Designing a minibinder against an Acinetobacter haemolyticus SPOR domain-containing protein

Target sequence: MVIVEAPSEASAPVSNDPAAAVAAEENPPQPHQASFILQVRSYPDPDSADARRAEIILNGLSADVVKSVENGKIWYRVVSGPYDSQDAAVAAQQTLQHSGIDSIVVKR

Starting binder: SAEAMIAAAKAMLKEFEKAEKKRKYLVYIEDTDTEFSVELPEDFETGNYEFNYKDEDGDPQAFENKIYPLSNN

In silico complex, binder last:
């Protein structure tokens, strides 16, 4: 008695052409880095920037402090990211907005 | 475009070139693996910087660079 044809139909739905579907799933290669960050705020002192960075981390997001220049002065800017897509960055921006933290999405 | 990023970095640093006591620093741009030297105040704060520029579509972009003292041997 060898009739063990798989009465199991719990097989997951699989595309009928798995080889063709695989190559389109991933990010297209980018000649320069197509990533996004949130620029949160620039502070005149590093301690204030670090406090904001810590606040963003408590929201479950990555954050860092970088230097920037404005009006001939060095500022300490809080950024979050990088994010792999604009949609990911916007979602993070909304998370921060709900916590009262404004930011802008910038391509990097 | 390495040229656009270099031009933006030089423009951002231009006000510091007015200082009387200056020394040479290197500005390294990771995105294009390029670098250039600039004279900035002796006490210019070194480390990681992020500058903005506008791409060819007019959209704001950011790029990272490192600024540190030029050392020769």
């Amino acid at each position: 008695m060898v009739i063990v044809e798989a009465p199991s139909e719990a097989s997951a739905p699989v595309s009928n052409d798995p080889a063709a579907a695989v190559a389109a799933e991933e990010n297209p290669p980018q000649p320069h880095q197509a990533s996004f960050i949130l620029q949160v705020r620039s502070y005149p002192d590093p301690d204030s920037a670090d406090a904001r960075r810590a606040e963003i981390i408590l929201n479950g997001l990555s954050a860092d402090v970088v230097k920037s220049v404005e009006n001939g002065k060095i500022w300490y800017r809080v950024v979050s990211g990088p994010y792999d897509s604009q949609d990911a960055a916007v979602a993070a921006q909304q998370t921060l907005q709900h916590s009262g933290i404004d930011s802008i999405v910038v391509k990097r | 475009s390495a040229e656009a990023m270099i031009a933006a970095a030089k423009a951002m640093l231009k006000e510091f070139e007015k200082a009387e006591k200056k020394r040479k620093y290197l500005v390294y741009i990771e995105d294009t693996d390029t670098e250039f030297s600039v004279e900035l105040p002796e006490d210019f704060e070194t480390g990681n910087y992020e500058f903005n520029y506008k791409d060819e579509d007019g959209d704001p972009q950011a790029f990272e660079n490192k600024i540190y003292p030029l050392s020769n041997n």

All structures and binding changes here come from a model's assessment of each variant's interface, so they are computed rather than measured.

Candidate 1. Honestly, the F16->N/E45->Y/T46->D/E50->N mutant looked like a big step backward in predicted binding. The model could not place it reliably, which left only the old contacts to go on. In the starting binder, F16 on the first helix had rested against target V69, G72, K73 and I74. In a binder loop, E45 had hydrogen-bonded to target Y76, and T46 had made a backbone hydrogen bond to target K67. On the third strand, E50 had formed salt bridges with target R77 and R108. Any of these could have mattered.

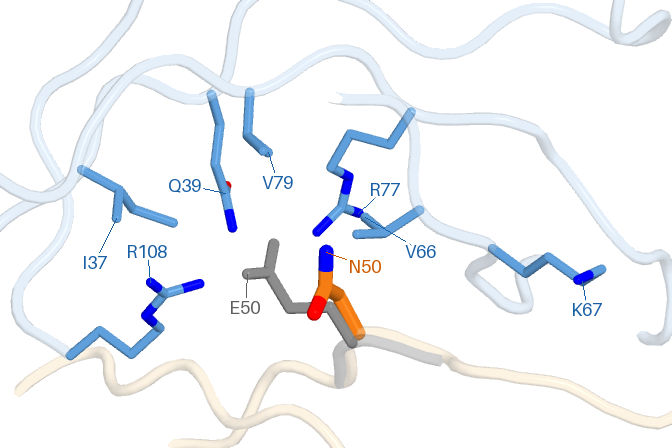
E50->N laid onto the earlier pose near target Q39, R77 and R108, with the old side chain gray, the new one orange and target residues blue. Dashes in these pictures mark polar contacts in a single prediction; the description keeps to bonds found in a majority of the models.

Candidate 2. Here was the call for F44->G/E50->K/F51->Y/A62->I: predicted binding was sharply down, again without a trustworthy pose. The binder's F44 had leaned on target I74 and its F51 on target V69, while the backbone of A62, on the fourth strand, had paired with target K107. Glycine removed a hydrophobic side chain outright, and lysine put positive charge where the target had offered arginines. Both were plausible culprits, though neither was isolated.

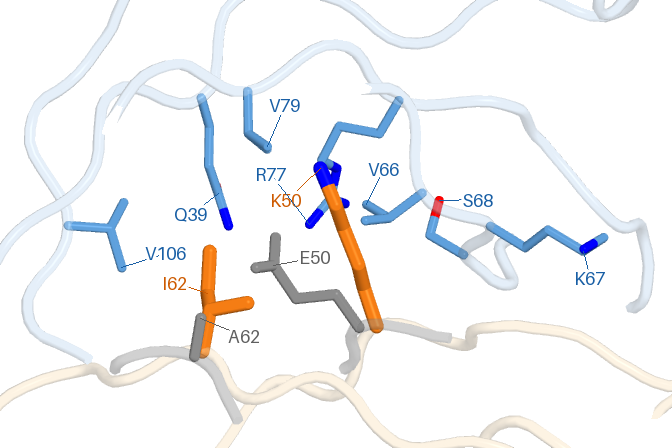
E50->K and A62->I laid onto the earlier pose, with target V66, R77 and V106.

Candidate 3. With L13->I/D31->L/N48->L/A62->S, the binder's predicted hold on the target loosened. L48 and S62 kept their backbone bonds to target K67 and K107, and L48 and L31 even found target V66 and H32. However, I13 lost the helix's light touch on target V69, binder F51 left that same valine, and binder F16 left target I74. The new contacts apparently did not make up for a poorer fit on this hydrophobic patch.

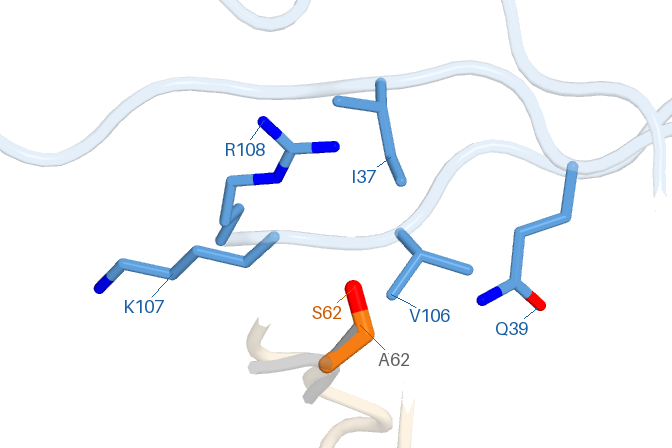
A62->S beside target V106, K107 and R108.

Candidate 4. The E45->K/A62->F variant looked like a worse binder in the model than the best design so far, still the starting one. K45 lay against target K67 and I74, but it gave up the hydrogen bond to target Y76 and brought like charges together. F62 reached target V106 while losing the backbone pairing with target K107. Alanine's small size may have been what let those backbones meet.

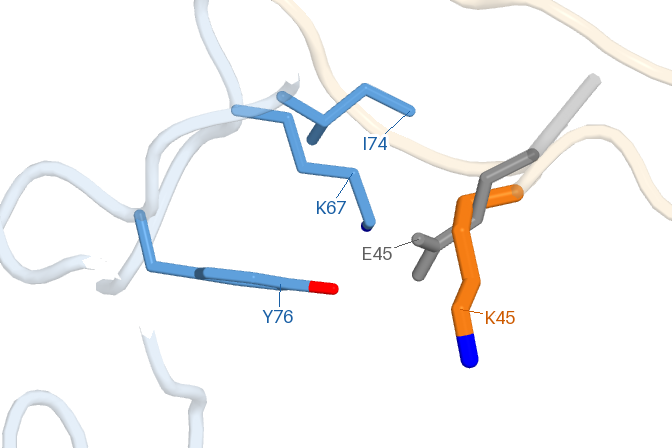
E45->K with target K67, I74 and Y76.

Candidate 5. Honestly, the F44->I/T46->Y/N48->Q/Q61->I mutant looked like a step backward in the prediction. Y46 and Q48 preserved the backbone bonds to target K67, and I61 still lay against target K107. The clearest loss among the mutated residues was at I44, which only grazed target I74, suggesting that the shorter, branched side chain lacked phenylalanine's reach. Nearby, binder E45 and Y49 also lost some packing.

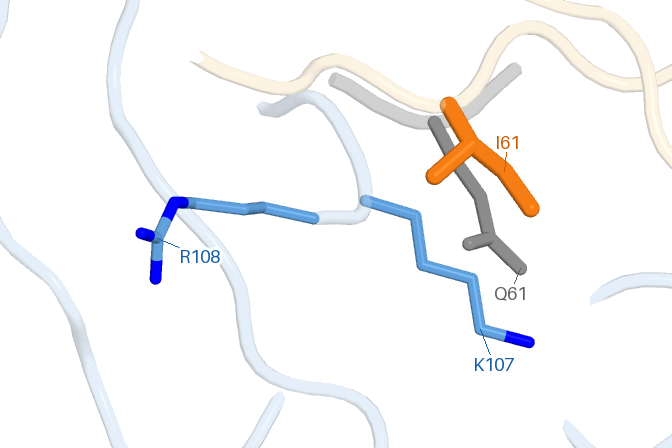
Q61->I near target K107 and R108, with the old binder laid onto the new pose.

Candidate 6. Here was the call for F16->M/F44->W/E45->V/E50->Y: computed binding was far down. W44 spread across target V69 and I74, and Y50 covered target I37, V66 and V79. But Y50 lost the salt bridges, M16 retained only target G72, V45 could not hydrogen-bond to target Y76, and binder T46 lost its backbone bond to target K67. Adding aromatic surface did not rescue the combination.

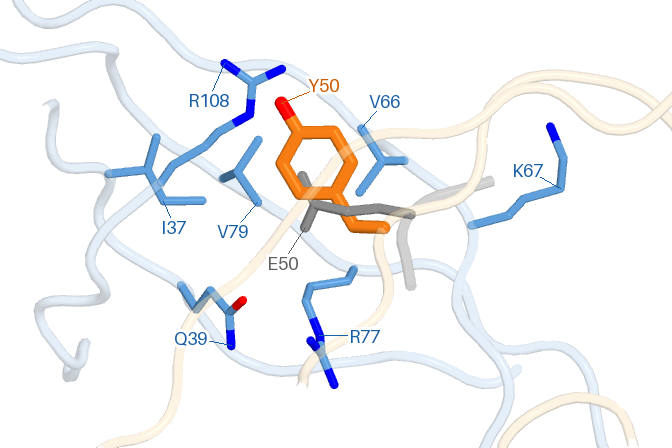
E50->Y among target I37, V66, V79 and R77.

Candidate 7. With E50->L/Q61->S, the predicted hold on the target was essentially unchanged, and the starting design stayed in place. L50 gave up the salt bridges to target R77 and R108, yet it kept the backbone pairing with target K67 and settled against target I37, Q39 and V66. S61 traded packing against target K107 for a hydrogen bond to its backbone. So the charge at binder position 50 seemed dispensable, perhaps because a medium-sized hydrophobic side chain could compensate.

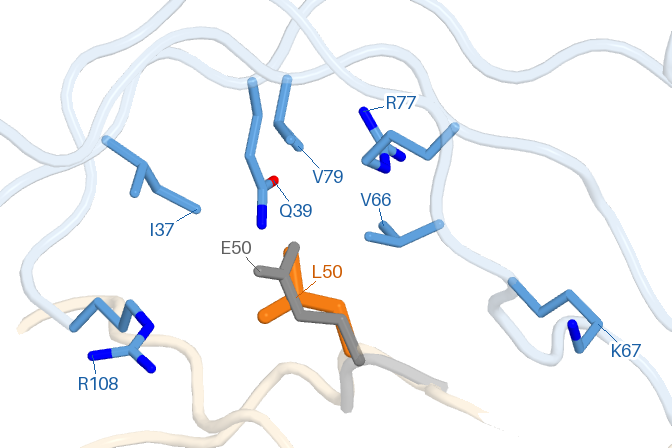
E50->L among target I37, Q39, V66 and R77.

Candidate 8. The Y49->T/P60->S variant looked like a much worse binder in the model than the best design so far, and no dependable complex emerged. Binder Y49, on the third strand, had stretched across target K67, S68, V69 and I74, whereas P60 had only brushed target V106 and K107. Threonine could hardly cover the same area, making it the likelier cause, although losing proline's rigidity might have contributed.

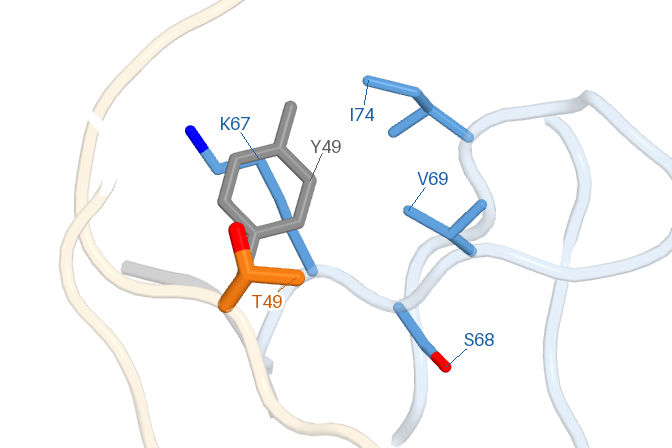
Y49->T with target K67, S68, V69 and I74.

Candidate 9. Honestly, the F44->L/N48->S mutant looked like a predicted step backward. S48 kept the backbone pairing with target K67, but L44, like isoleucine before it, made only glancing contact with target I74. Binder F16 also slipped off target K73, and binder Y49 off target S68. This again suggested that an aliphatic side chain was a poor stand-in for the ring at 44.

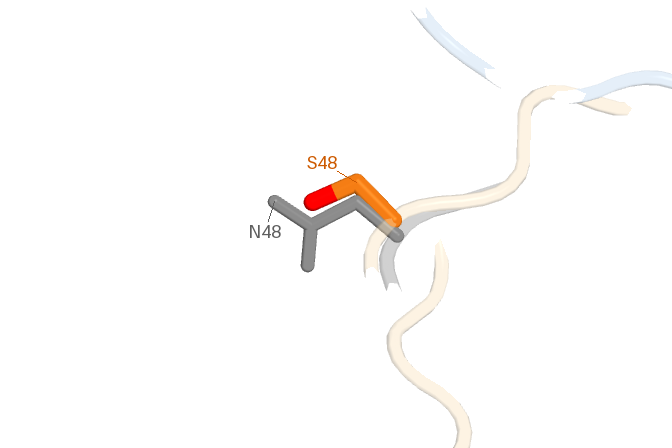
N48->S, with no target residue close enough to be drawn.

Candidate 10. Here was the call for P60->A/E64->K: predicted binding was flat, so neither mutation was kept. On the binder's fourth strand, K64 replaced a salt bridge to target R108 with a like-charge encounter, though it still lay against the arginine. A60 remained marginal at target V106. New packing by binder F51 on target S68 and binder A62 on target R108 may have offset the expected penalty.

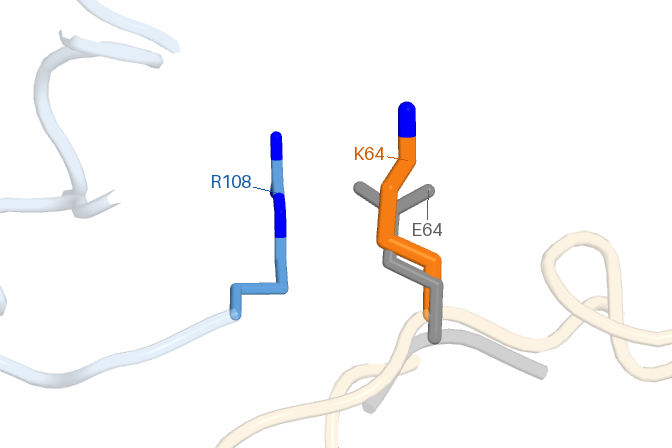
E64->K next to target R108.

Candidate 11. With N48->P/N65->A, the predicted hold on the target tightened, and this became the best design so far. Proline has no backbone NH to donate, and position 48 lost its pairing with target K67. Position 65 had no lasting target contact before or after. The gains came elsewhere: binder L13 settled onto target V69, E15 onto target N71, and the P60 backbone paired with target K107. Proline may have stiffened the start of the third strand in a helpful shape, but the two mutations were not separated.

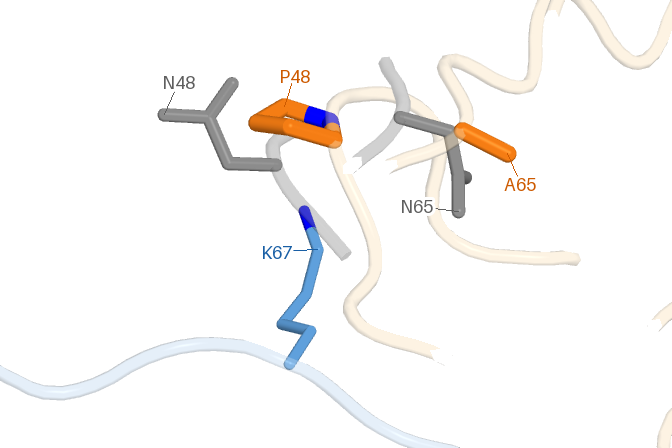
N48->P and N65->A, with target K67.

Candidate 12. The F16->V/E45->K variant looked like a worse binder in the model than the new best design so far. V16 only skimmed target V69 and G72, and its helix neighbors M12, L13 and E15 lost their packing too. Binder E45 had by now formed a salt bridge with target K67 alongside its hydrogen bond to target Y76, whereas K45 merely touched target I74. Either loss could have explained the result.

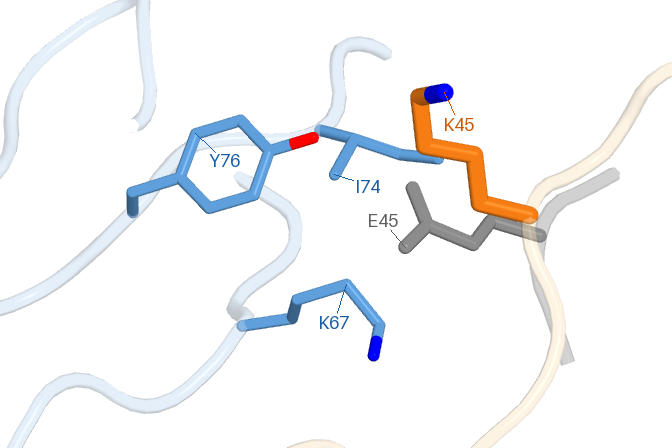
E45->K near target K67, I74 and Y76.

Candidate 13. Honestly, the M12->Q/N52->D mutant looked like an improvement in predicted binding, and both mutations were carried forward. On the binder's third strand, N52 had hydrogen-bonded to target Q39 and R77. D52 kept the bond to Q39 and turned the R77 contact into a salt bridge, adding complementary charge with almost no change in shape. That seemed the likelier source of the gain, since Q12 touched target V69 less than methionine had.

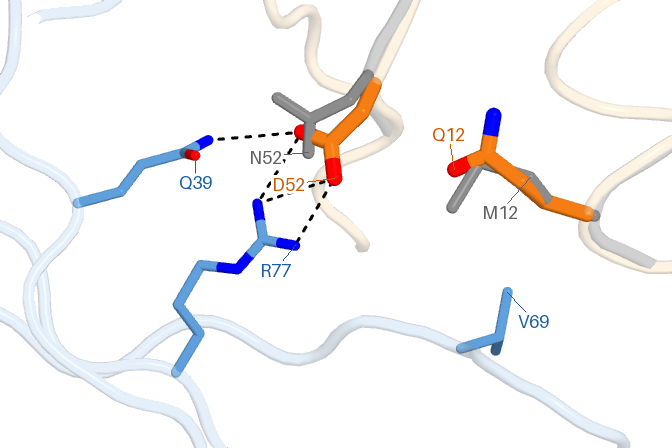
N52->D and M12->Q with target Q39, V69 and R77, the old binder laid onto the new pose.

Candidate 14. Here was the call for F51->Y/P60->E: expected binding was steeply down. Y51 kept only faint contact with target V69, perhaps because the added hydroxyl fitted badly in a hydrophobic spot. E60 lost the backbone pairing with target K107 and just brushed target V106. Binder L13 and E15 also came off target V69 and N71, so the contacts that had arrived with candidate 11 were undone.

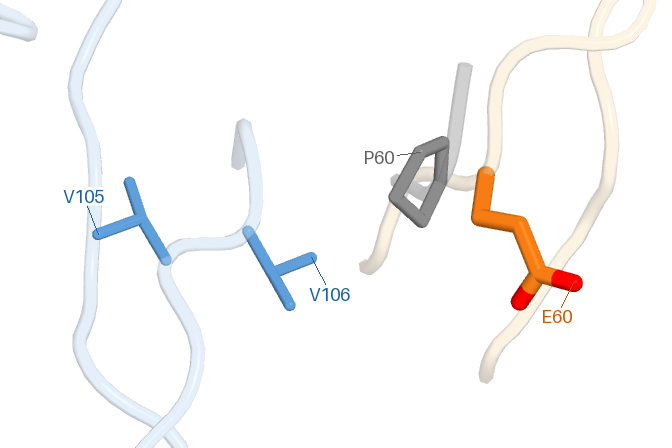
P60->E near target V105 and V106.

Candidate 15. With F16->Y/E64->V, the modelled hold on the target loosened. Y16 stayed on target V69 and G72 and added a hydrogen bond to the G72 backbone, but it no longer lay against target K73 and I74. Binder F51 lost target V69 as well. V64 gave up the salt bridge to target R108, though candidate 10 had tolerated that loss, which made the altered ring at 16 a reasonable suspect.

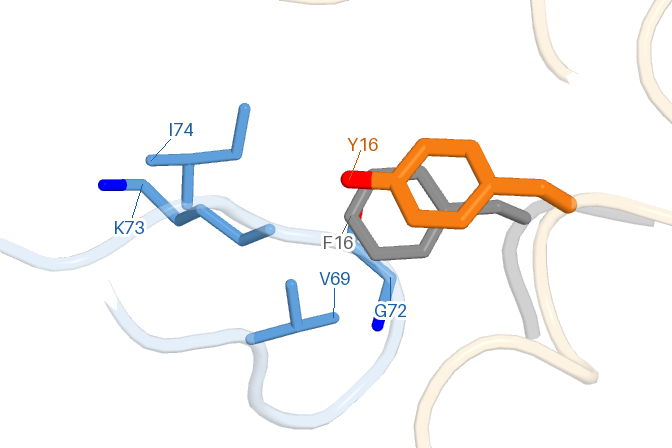
F16->Y with target V69, G72, K73 and I74.

Candidate 16. The F16->Q/F44->I/E45->T/A62->Y variant looked like a far worse binder in the model than the best design so far, with no reliable placement on the target. It removed the binder's phenylalanines around target I74 and the acid serving target K67 and Y76, and it added bulk where the backbone had paired with target K107. The effects could not be apportioned.

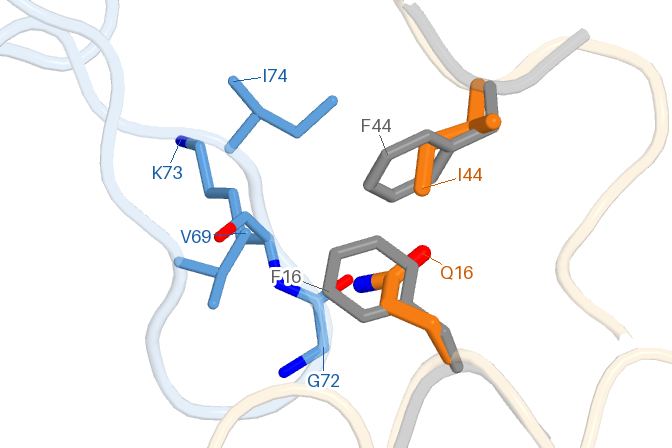
F16->Q and F44->I laid onto the earlier pose, with target V69, G72, K73 and I74.

Candidate 17. Honestly, the L13->F/E50->W mutant looked like a large step backward in predicted binding. W50 exchanged the salt bridges for packing against target I37, V66, V79 and R108, while F13 hardly reached target V69. Binder F16 lost target I74, F51 lost target V69, and D52 lost its hydrogen bond to target Q39. Since leucine had been tolerated at 50, bulk seemed a likelier problem than lost charge, with tryptophan perhaps displacing its neighbors.

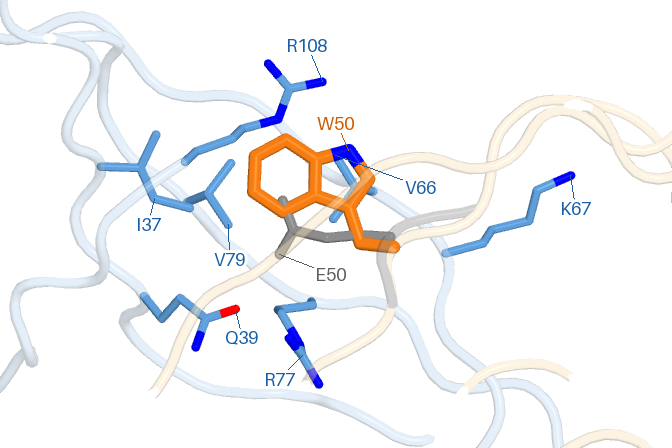
E50->W among target I37, V66, V79 and R108.

Candidate 18. Here was the call for D57->K/E64->D: predicted binding was down. Binder position 57, in a loop, had no persistent target contact either way, and D64 kept the salt bridge to target R108. The contacts did not explain this result.

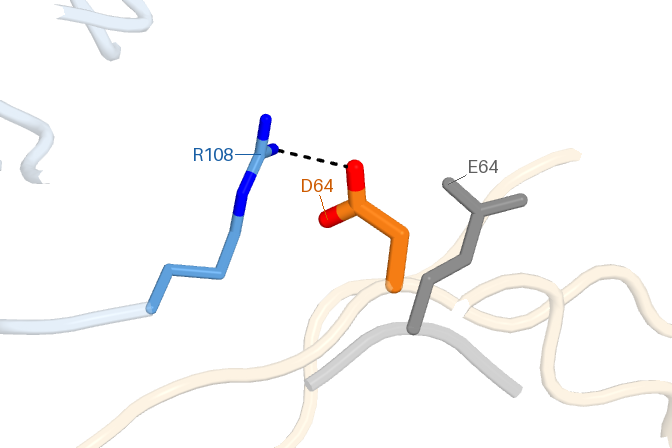
E64->D next to target R108.

Candidate 19. With A4->M/E50->L/D59->F/Q61->S, the predicted hold on the target tightened, and all four mutations were kept. On the binder's fourth strand, D59 had made no lasting contact, but F59 lay against target F36 and K107. L50 held target V66 and the backbone pairing with target K67, S61 touched target K107, and M4 stayed off the interface. Binder D31 and D55 gained salt bridges to target R108 and K107, respectively. E50->L/Q61->S had been neutral on the starting design, so the new ring at 59 was the most plausible contributor, though it was never tried alone.

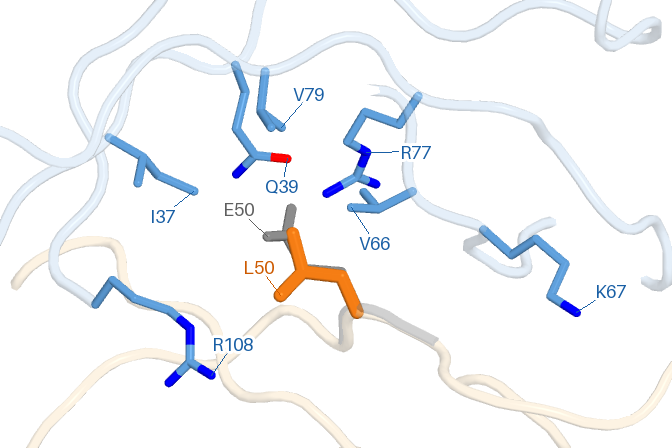
E50->L with target V66, K67, R77 and R108.

Candidate 19 was the best design overall, with a confidently modelled interface and far better predicted binding than the start. It carried A4->M/M12->Q/N48->P/E50->L/N52->D/D59->F/Q61->S/N65->A.

Final binder: SAEMMIAAAKAQLKEFEKAEKKRKYLVYIEDTDTEFSVELPEDFETGPYLFDYKDEDGFPSAFEAKIYPLSNN

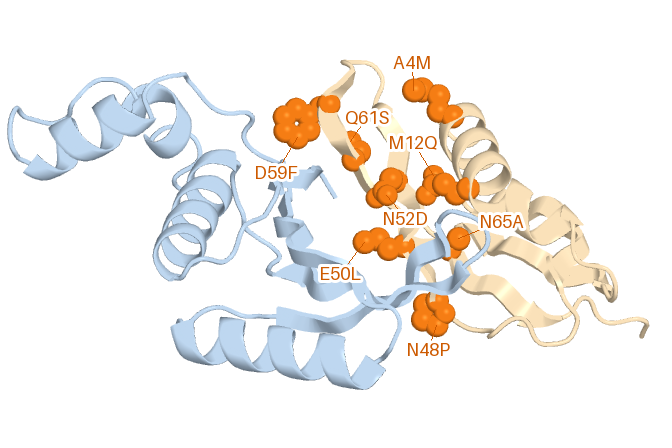
The whole final complex, with the target pale blue, the binder pale orange and the side chains that differ from the start as orange spheres.

For this target, the predictions favored covering its V69 and I74 patch with binder L13, F16, F44, Y49 and F51. Every candidate that changed one of those fared worse, even with conservative swaps, although other mutations always came along. The favored design also paired its backbone with the target's, through binder position 50 at target K67 and positions 60 and 62 at target K107. Proline suited binder positions 48 and 60, and alanine suited 62. Position 50 accepted glutamate or leucine, and phenylalanine at 59 reached target F36.

Around that core, the predictions favored acids facing the target's basic residues: binder E45 at target K67 and Y76, D52 at target R77, D55 at target K107, and D31 and E64 at target R108, although the charge at 64 seemed negotiable. The things they suggested avoiding were lysine at binder position 45, large aromatics at 50, bigger side chains at 62, and new contacts gained at the expense of the hydrophobic patch.